# Tuning a minibinder against PqqD

The starting design is a 93-residue minibinder modelled against coenzyme PQQ synthesis protein D (PqqD) from Actinomycetes.

Target sequence: MNRLRDDVSLCVTADGTILLDERSGRYWQLNTTGAEILTALLDGVAEDEVVRRLTETRPVSRERAAADVADLLAQLARADLFKAS

Starting binder: SSKSLVKKAMKRKKKKGGIGIQPSPDLSEELEEIKKEAKKLGYKVEEKKVTAKELLEILKENMKSGEIALIFPIPEEDGKFYLVTIKKPEEEN

Folding the sequences together gives this model.
Amino acid sequence: MNRLRDDVSLCVTADGTILLDERSGRYWQLNTTGAEILTALLDGVAEDEVVRRLTETRPVSRERAAADVADLLAQLARADLFKAS
Amino acid sequence: SSKSLVKKAMKRKKKKGGIGIQPSPDLSEELEEIKKEAKKLGYKVEEKKVTAKELLEILKENMKSGEIALIFPIPEEDGKFYLVTIKKPEEEN
Repeated sequence: MNRLRDDVSLCVTADGTILLDERSGRYWQLNTTGAEILTALLDGVAEDEVVRRLTETRPVSRERAAADVADLLAQLARADLFKAS
Repeated sequence: SSKSLVKKAMKRKKKKGGIGIQPSPDLSEELEEIKKEAKKLGYKVEEKKVTAKELLEILKENMKSGEIALIFPIPEEDGKFYLVTIKKPEEEN
């Protein structure tokens, strides 16, 4: 289960989501699609179900949606925003 | 051309389509240069100390307005940040 570090703040806006790393002052801006994916994953929704939801709401293939979800997770992991297991 | 630090920073907020995750600009080493350039180009530069709560509210406005926000944690002052914002000048008539 993906969980943000305790010192990462999340702010949902009409146009997306902001993640703030309070230790470094670094922040990330996600568009509405990225915010939707992130929110579902943080709520414990399985990745294949997130992919399915994307195909229902956007004109996107299952393969492209899966790649987008994987890419978002990789970027967040690279940014070191998740708790260690 | 990519010689302007201010233009490079502003360009990052124009991305559309797909899954977008955009990190804040990493301009800490060039901070004084970017402030000088922004002022020369007529951009409004503001600097202030803020709490995390105030900061998130300001960032919400940046997503709407296209401002650049550079944020630096203040050593020894937990929960406080030094914020530098750079705003485009008002549009000419």

Binder residues 20 to 24 run alongside target Y27 to N31, joined by backbone hydrogen bonds. The binder's third helix covers target I18 and L20, while its third and fourth strands meet the turn around target G25. Every structure and binding effect here is computed, not measured. Each trial mutates the template, meaning the best binder so far.

## 1. S24E

Q: Binder loop residue S24 hydrogen-bonds to target R26 and Y27. Does the S24E variant bind less or more avidly than the template?

A: Less avidly, by prediction. No reliable pose emerges, perhaps because glutamate is too long to fit beside the target's backbone.

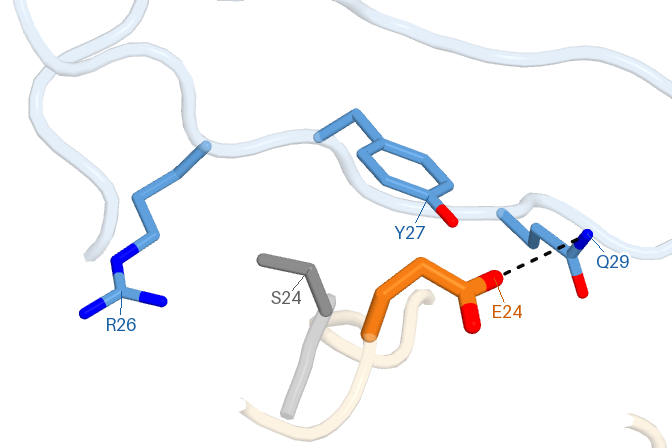
S24E near target R26, Y27 and Q29, with the old side chain gray, the new one orange and target residues blue. Throughout, dashed lines are the polar contacts of just the one model drawn; the description keeps to bonds found in a majority of the models.

## 2. S24R and L56V

Q: Binder S24 bonds to target R26 and Y27, and helix residue L56 touches target L20. How do S24R and L56V affect recognition?

A: Predicted recognition suffers. The binder cannot be placed with confidence. Arginine may crowd the paired strands, though valine could share the blame.

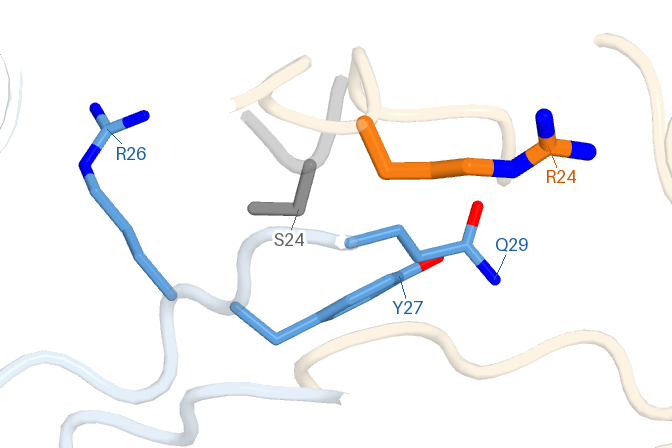
S24R beside target R26, Y27 and Q29.

## 3. S65T

Q: S65, in the binder's third helix, makes no lasting target contact. How does the S65T variant bind?

A: Much as the template does, in the model. Threonine also stays clear of the target. Binder A52 gains contact with target E22, but the mutation is not kept.

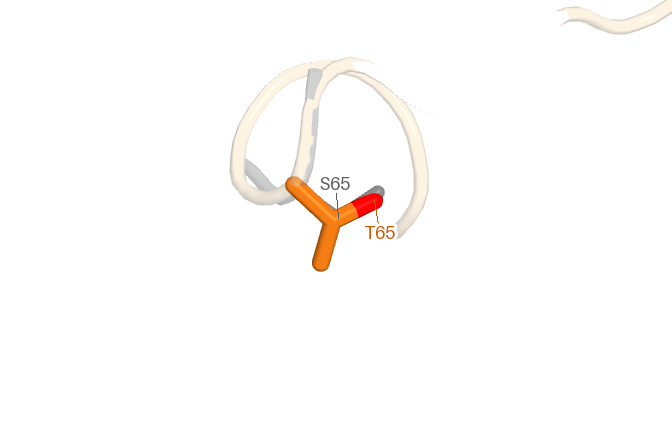
S65T, with no target residue close enough to draw.

## 4. S24K and L56F

Q: Binder S24 lies against target Y27, and binder L56 against target L20. Do S24K and L56F make binding less or more avid?

A: Less avid, the prediction says, with no dependable pose. Another long side chain at position 24 suggests limited room, although phenylalanine's effect cannot be separated.

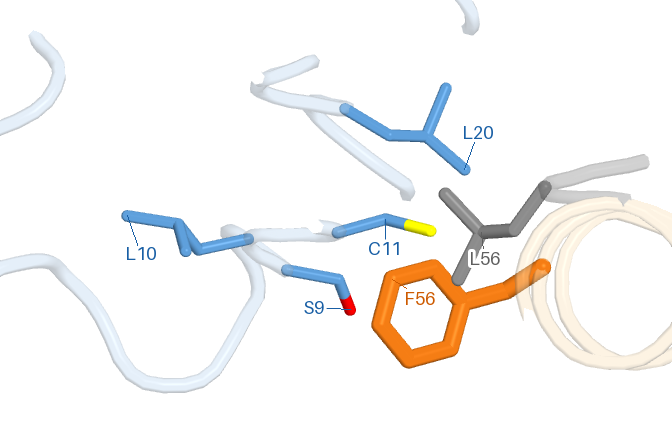
L56F near target S9, C11 and L20.

## 5. K13R

Q: K13, in the binder's first helix, grazes target Q29. What does K13R do to recognition?

A: Computed recognition looks essentially the same. Arginine keeps the charge and the glancing contact. Binder G18 and G20 each lose a hydrogen bond to target N31, apparently at little cost.

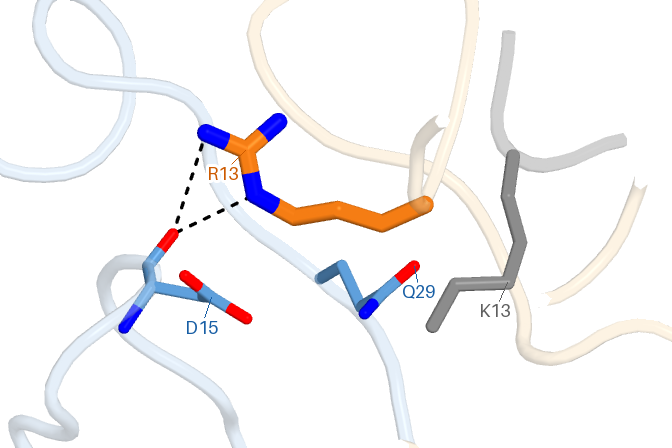
K13R with target D15 and Q29.

## 6. G18Y and L59F

Q: Binder loop residue G18 hydrogen-bonds to target N31, and helix residue L59 covers target I18 and Y27. How does the variant with G18Y and L59F bind?

A: About as tightly as the template, by prediction. Tyrosine reaches target T33, R58 and V60, and phenylalanine keeps leucine's partners. Binder K60 and M63 lose contacts, possibly offsetting the gain.

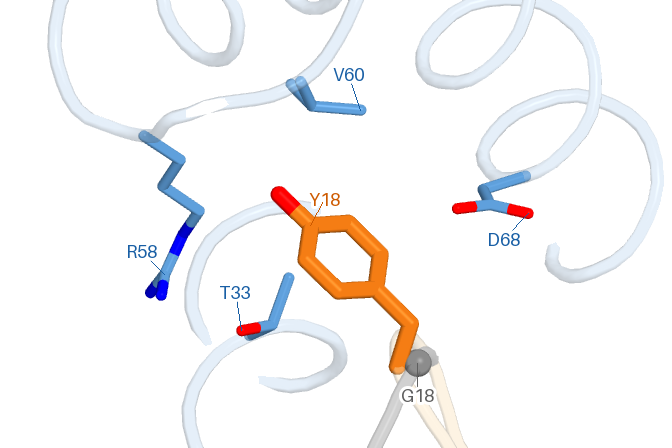
G18Y among target T33, R58, V60 and D68.

## 7. I19D and I71Y

Q: Binder loop residue I19 touches target I37, D68 and L72, while strand residue I71 meets target G25 and Y27. Is binding less or more avid with I19D and I71Y?

A: Less avid, as modelled, and the pose is uncertain. Aspartate may be repelled by target D68 and D71, or tyrosine may be too bulky.

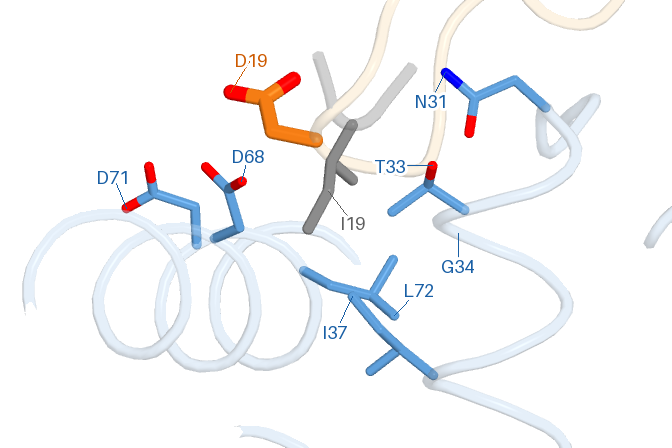
I19D near target I37, D68, D71 and L72.

## 8. I21L

Q: I21, on the binder's first strand, nestles among target W28, L30, L72, Q75 and L76. How does I21L affect recognition?

A: Predicted recognition is about unchanged. Leucine touches the same residues, suggesting that this largely hydrophobic pocket accepts either shape, although binder G20 loses its bonds to target N31. The starting design remains the template.

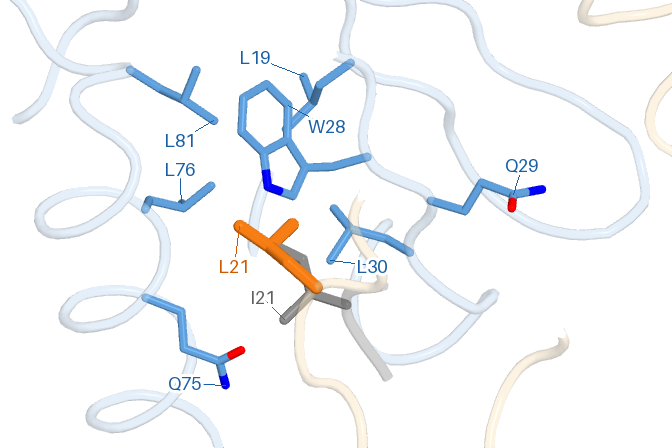
I21L among target W28, L30, Q75 and L76.

## 9. I19K and L83A

Q: Binder I19 rests against target I37, D68 and L72, while L83, on the binder's fourth strand, has no consistent target contact. How does the variant with I19K and L83A bind?

A: Far more tightly, by prediction, and it becomes the template. Lysine forms a salt bridge with target D71, and alanine stays off the interface. Binder A52 and M63 gain contacts with target E22 and D15 respectively, while some bonds to target N31 disappear. A positive charge plausibly suits the acidic face of the target's helix, but the smaller alanine might also adjust the binder's own packing, so neither mutation earns sole credit.

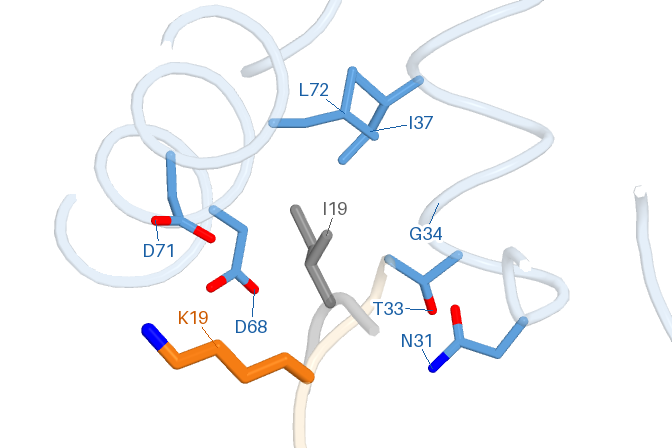
I19K near target I37, D68, D71 and L72.

## 10. S24A

Q: Binder S24 bonds to the backbone of target Y27 through both its backbone and its hydroxyl. Does the S24A variant bind less or more avidly?

A: Less avidly, in the prediction. Alanine preserves the backbone pairing and the packing but lacks the hydroxyl's bond. Small size alone therefore seems insufficient here.

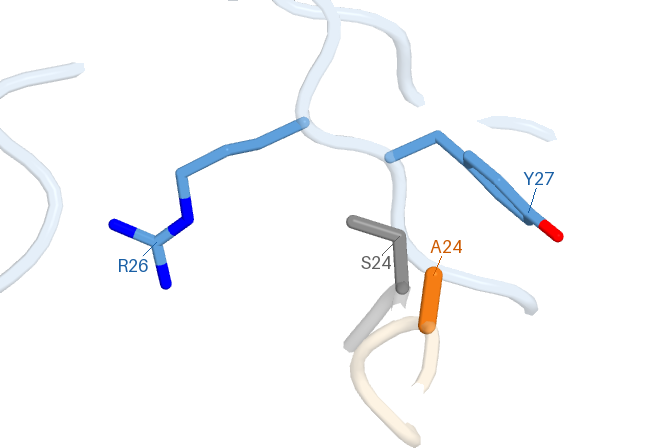
S24A beside target R26 and Y27.

## 11. P75Q and F81N

Q: On the binder's strands, P75 touches target S24, and F81 touches target E22 and G25. What do P75Q and F81N do to recognition?

A: Modelled recognition suffers. Glutamine makes no stable contact, and asparagine only brushes phenylalanine's former partners. Reduced packing against the target's turn is a likely cause.

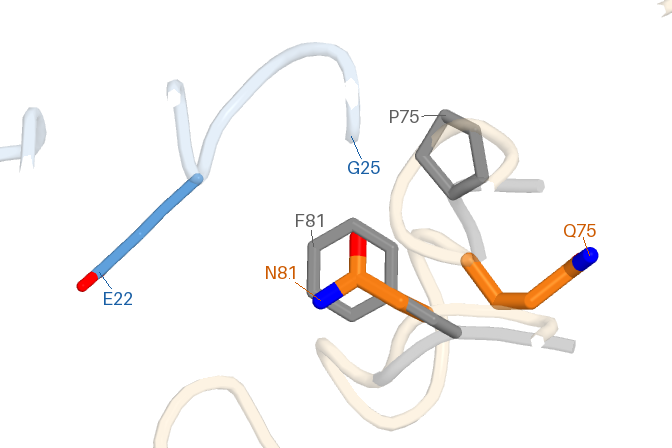
P75Q and F81N near target E22 and G25, with the old binder laid onto the new pose.

## 12. G20P and I21P

Q: Binder G20 pairs with the backbone of target N31, and binder I21 contacts target W28, L30 and L72. How does the variant with G20P and I21P bind?

A: Far more weakly than the template, by prediction, with no trustworthy pose. Proline lacks an amide hydrogen and restricts the backbone, so consecutive prolines probably disrupt both strand pairing and pocket filling.

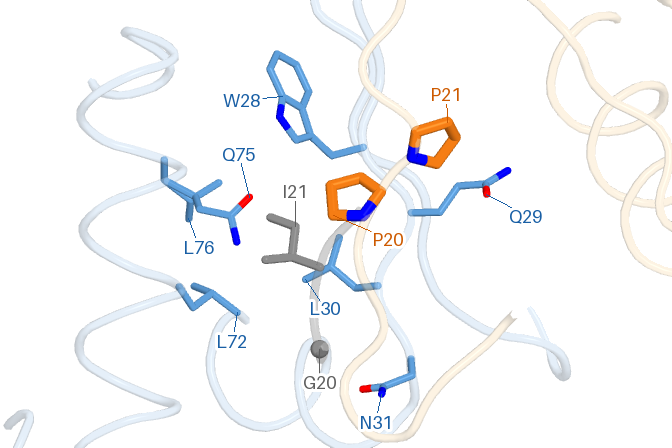
G20P and I21P laid onto the earlier design's pose, near target W28, L30, N31 and L72.

## 13. G20E and L55M

Q: Binder G20 bonds to target N31, and helix residue L55 leans on target L20. Do G20E and L55M make binding less or more avid?

A: Less avid, as computed. Both contacts survive, but glutamate now lies against target T33, G34 and D68. Repulsion from D68 or simple crowding could be responsible, and methionine may contribute.

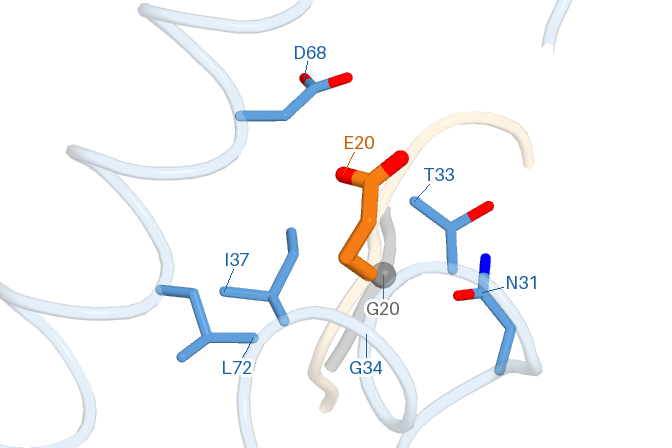
G20E near target N31, T33, G34 and D68.

## 14. M63N and F81K

Q: Binder helix residue M63 spans target D15, G16, I18 and Q29, while binder F81 meets target E22 and G25. How do M63N and F81K affect recognition?

A: Recognition is expected to suffer. Asparagine hydrogen-bonds to target Q29, and lysine bonds to the backbone of target E22 while lying along the turn. These polar contacts seemingly fail to replace the lost hydrophobic packing.

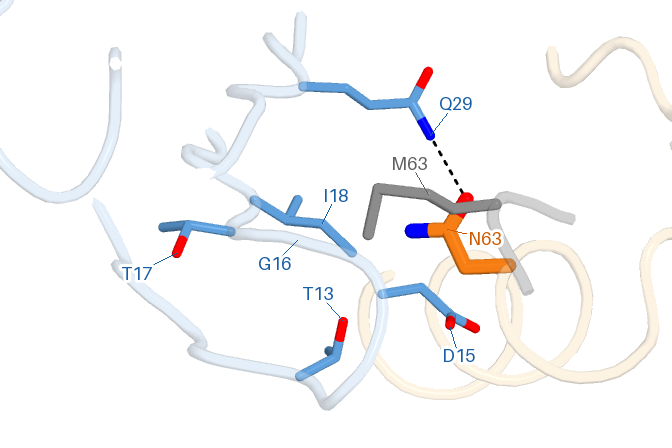
M63N among target D15, G16, I18 and Q29.

## 15. G20R and F81A

Q: Binder G20 pairs with target N31, and binder F81 covers target E22 and G25. How does the variant with G20R and F81A bind?

A: More weakly than the template, in the model. Arginine keeps the backbone bond and adds a salt bridge to target D68, but alanine loses touch with the target. That loss may outweigh the bridge, or position 20 may prefer glycine to a large side chain of either charge.

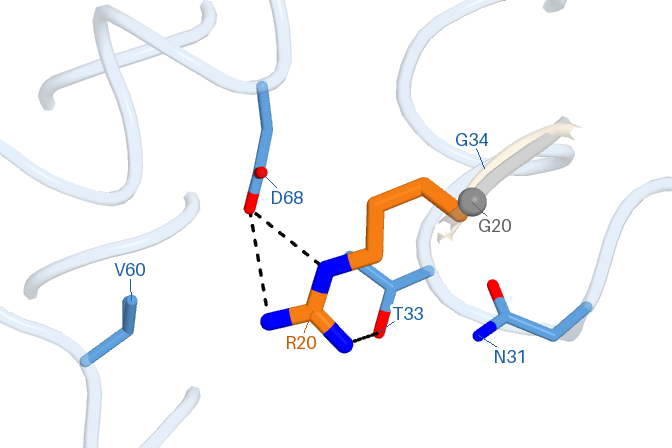
G20R near target N31, T33 and D68.

## 16. S24T and I71R

Q: Binder S24 and I71 both hydrogen-bond to target Y27. Is binding less or more avid with S24T and I71R?

A: Less avid, by prediction. Threonine keeps serine's bonds, and arginine bonds to the backbone of target G25 and lies against target R26 and Y27. Binder P73 and P75 lose contacts, hinting that the added bulk displaces their strand.

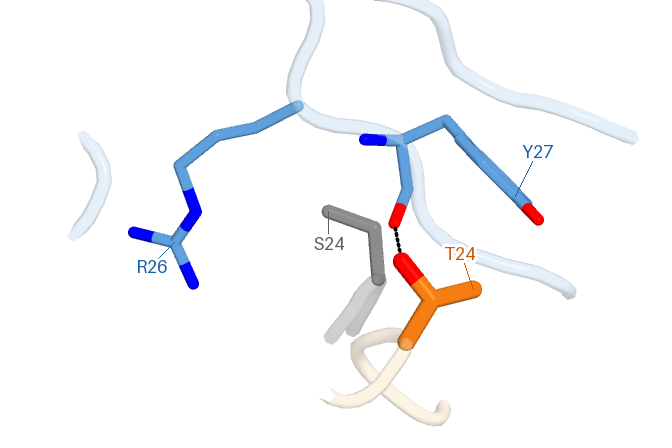
S24T beside target R26 and Y27.

## 17. P73A

Q: P73, on the binder's third strand, sits against target G25 and Y27. What does P73A do to recognition?

A: Predicted recognition improves, and this variant becomes the template. Alanine only skims target S24 and G25, so the contacts do not explain the gain. Removing proline may let the strand adopt a more favorable shape.

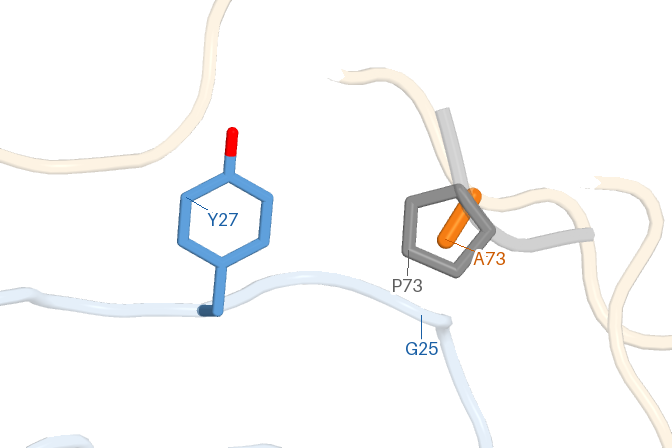
P73A beside target G25 and Y27.

## 18. F81Q

Q: Binder F81 rests on target E22 and G25. How does the F81Q variant bind?

A: Much as the template does, by prediction, and it is not kept. Glutamine hydrogen-bonds to the backbone of target E22, perhaps compensating for the lost ring, and binder K19 gains a backbone bond to target N31.

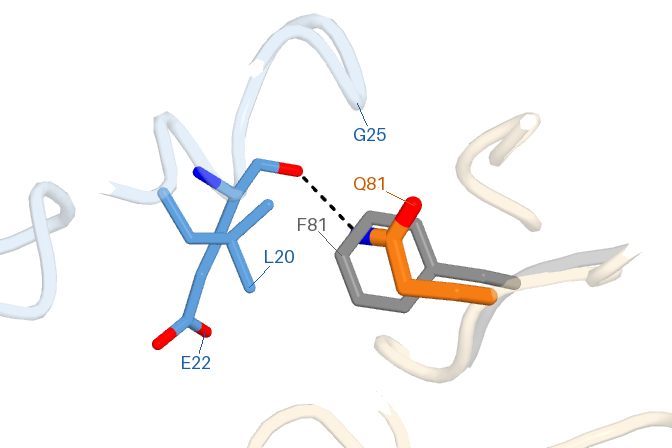
F81Q near target L20, E22 and G25.

## What this target wants

The best design carries I19K, L83A and P73A, and is predicted to bind far better than the starting design, with a confidently modelled interface.

Final binder: SSKSLVKKAMKRKKKKGGKGIQPSPDLSEELEEIKKEAKKLGYKVEEKKVTAKELLEILKENMKSGEIALIFAIPEEDGKFYAVTIKKPEEEN

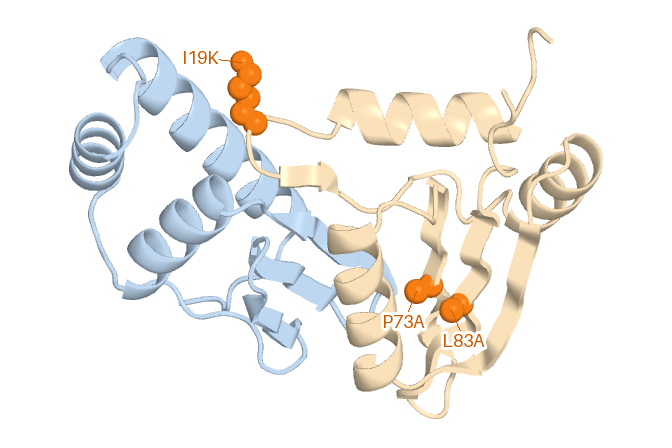
The final complex, with the target pale blue, the binder pale orange and the side chains changed by I19K, P73A and L83A as orange spheres.

The predictions favor backbone pairing of binder G20, Q22 and S24 with target N31, Q29 and Y27. Serine suits position 24, apparently for its small size and hydroxyl, and isoleucine or leucine at 21 fills the pocket by target W28. Hydrophobic binder residues L55, L56, L59 and M63 cover the patch around target I18 and L20, while binder I71 meets target Y27 and binder P75 meets the turn. Alanine is favored over proline at 73, and either phenylalanine or glutamine serves at 81.

Lysine at 19 is favored together with alanine at 83, though its salt bridge is not a constant feature: in the final model it lies against target D68, near the like charge of target R64.

The predictions discourage replacing binder S24. On the less direct evidence of paired mutations, they also discourage prolines at 20 and 21, aspartate at 19, bulkier residues at 20 or 71, and giving up the packing at 63 or 75.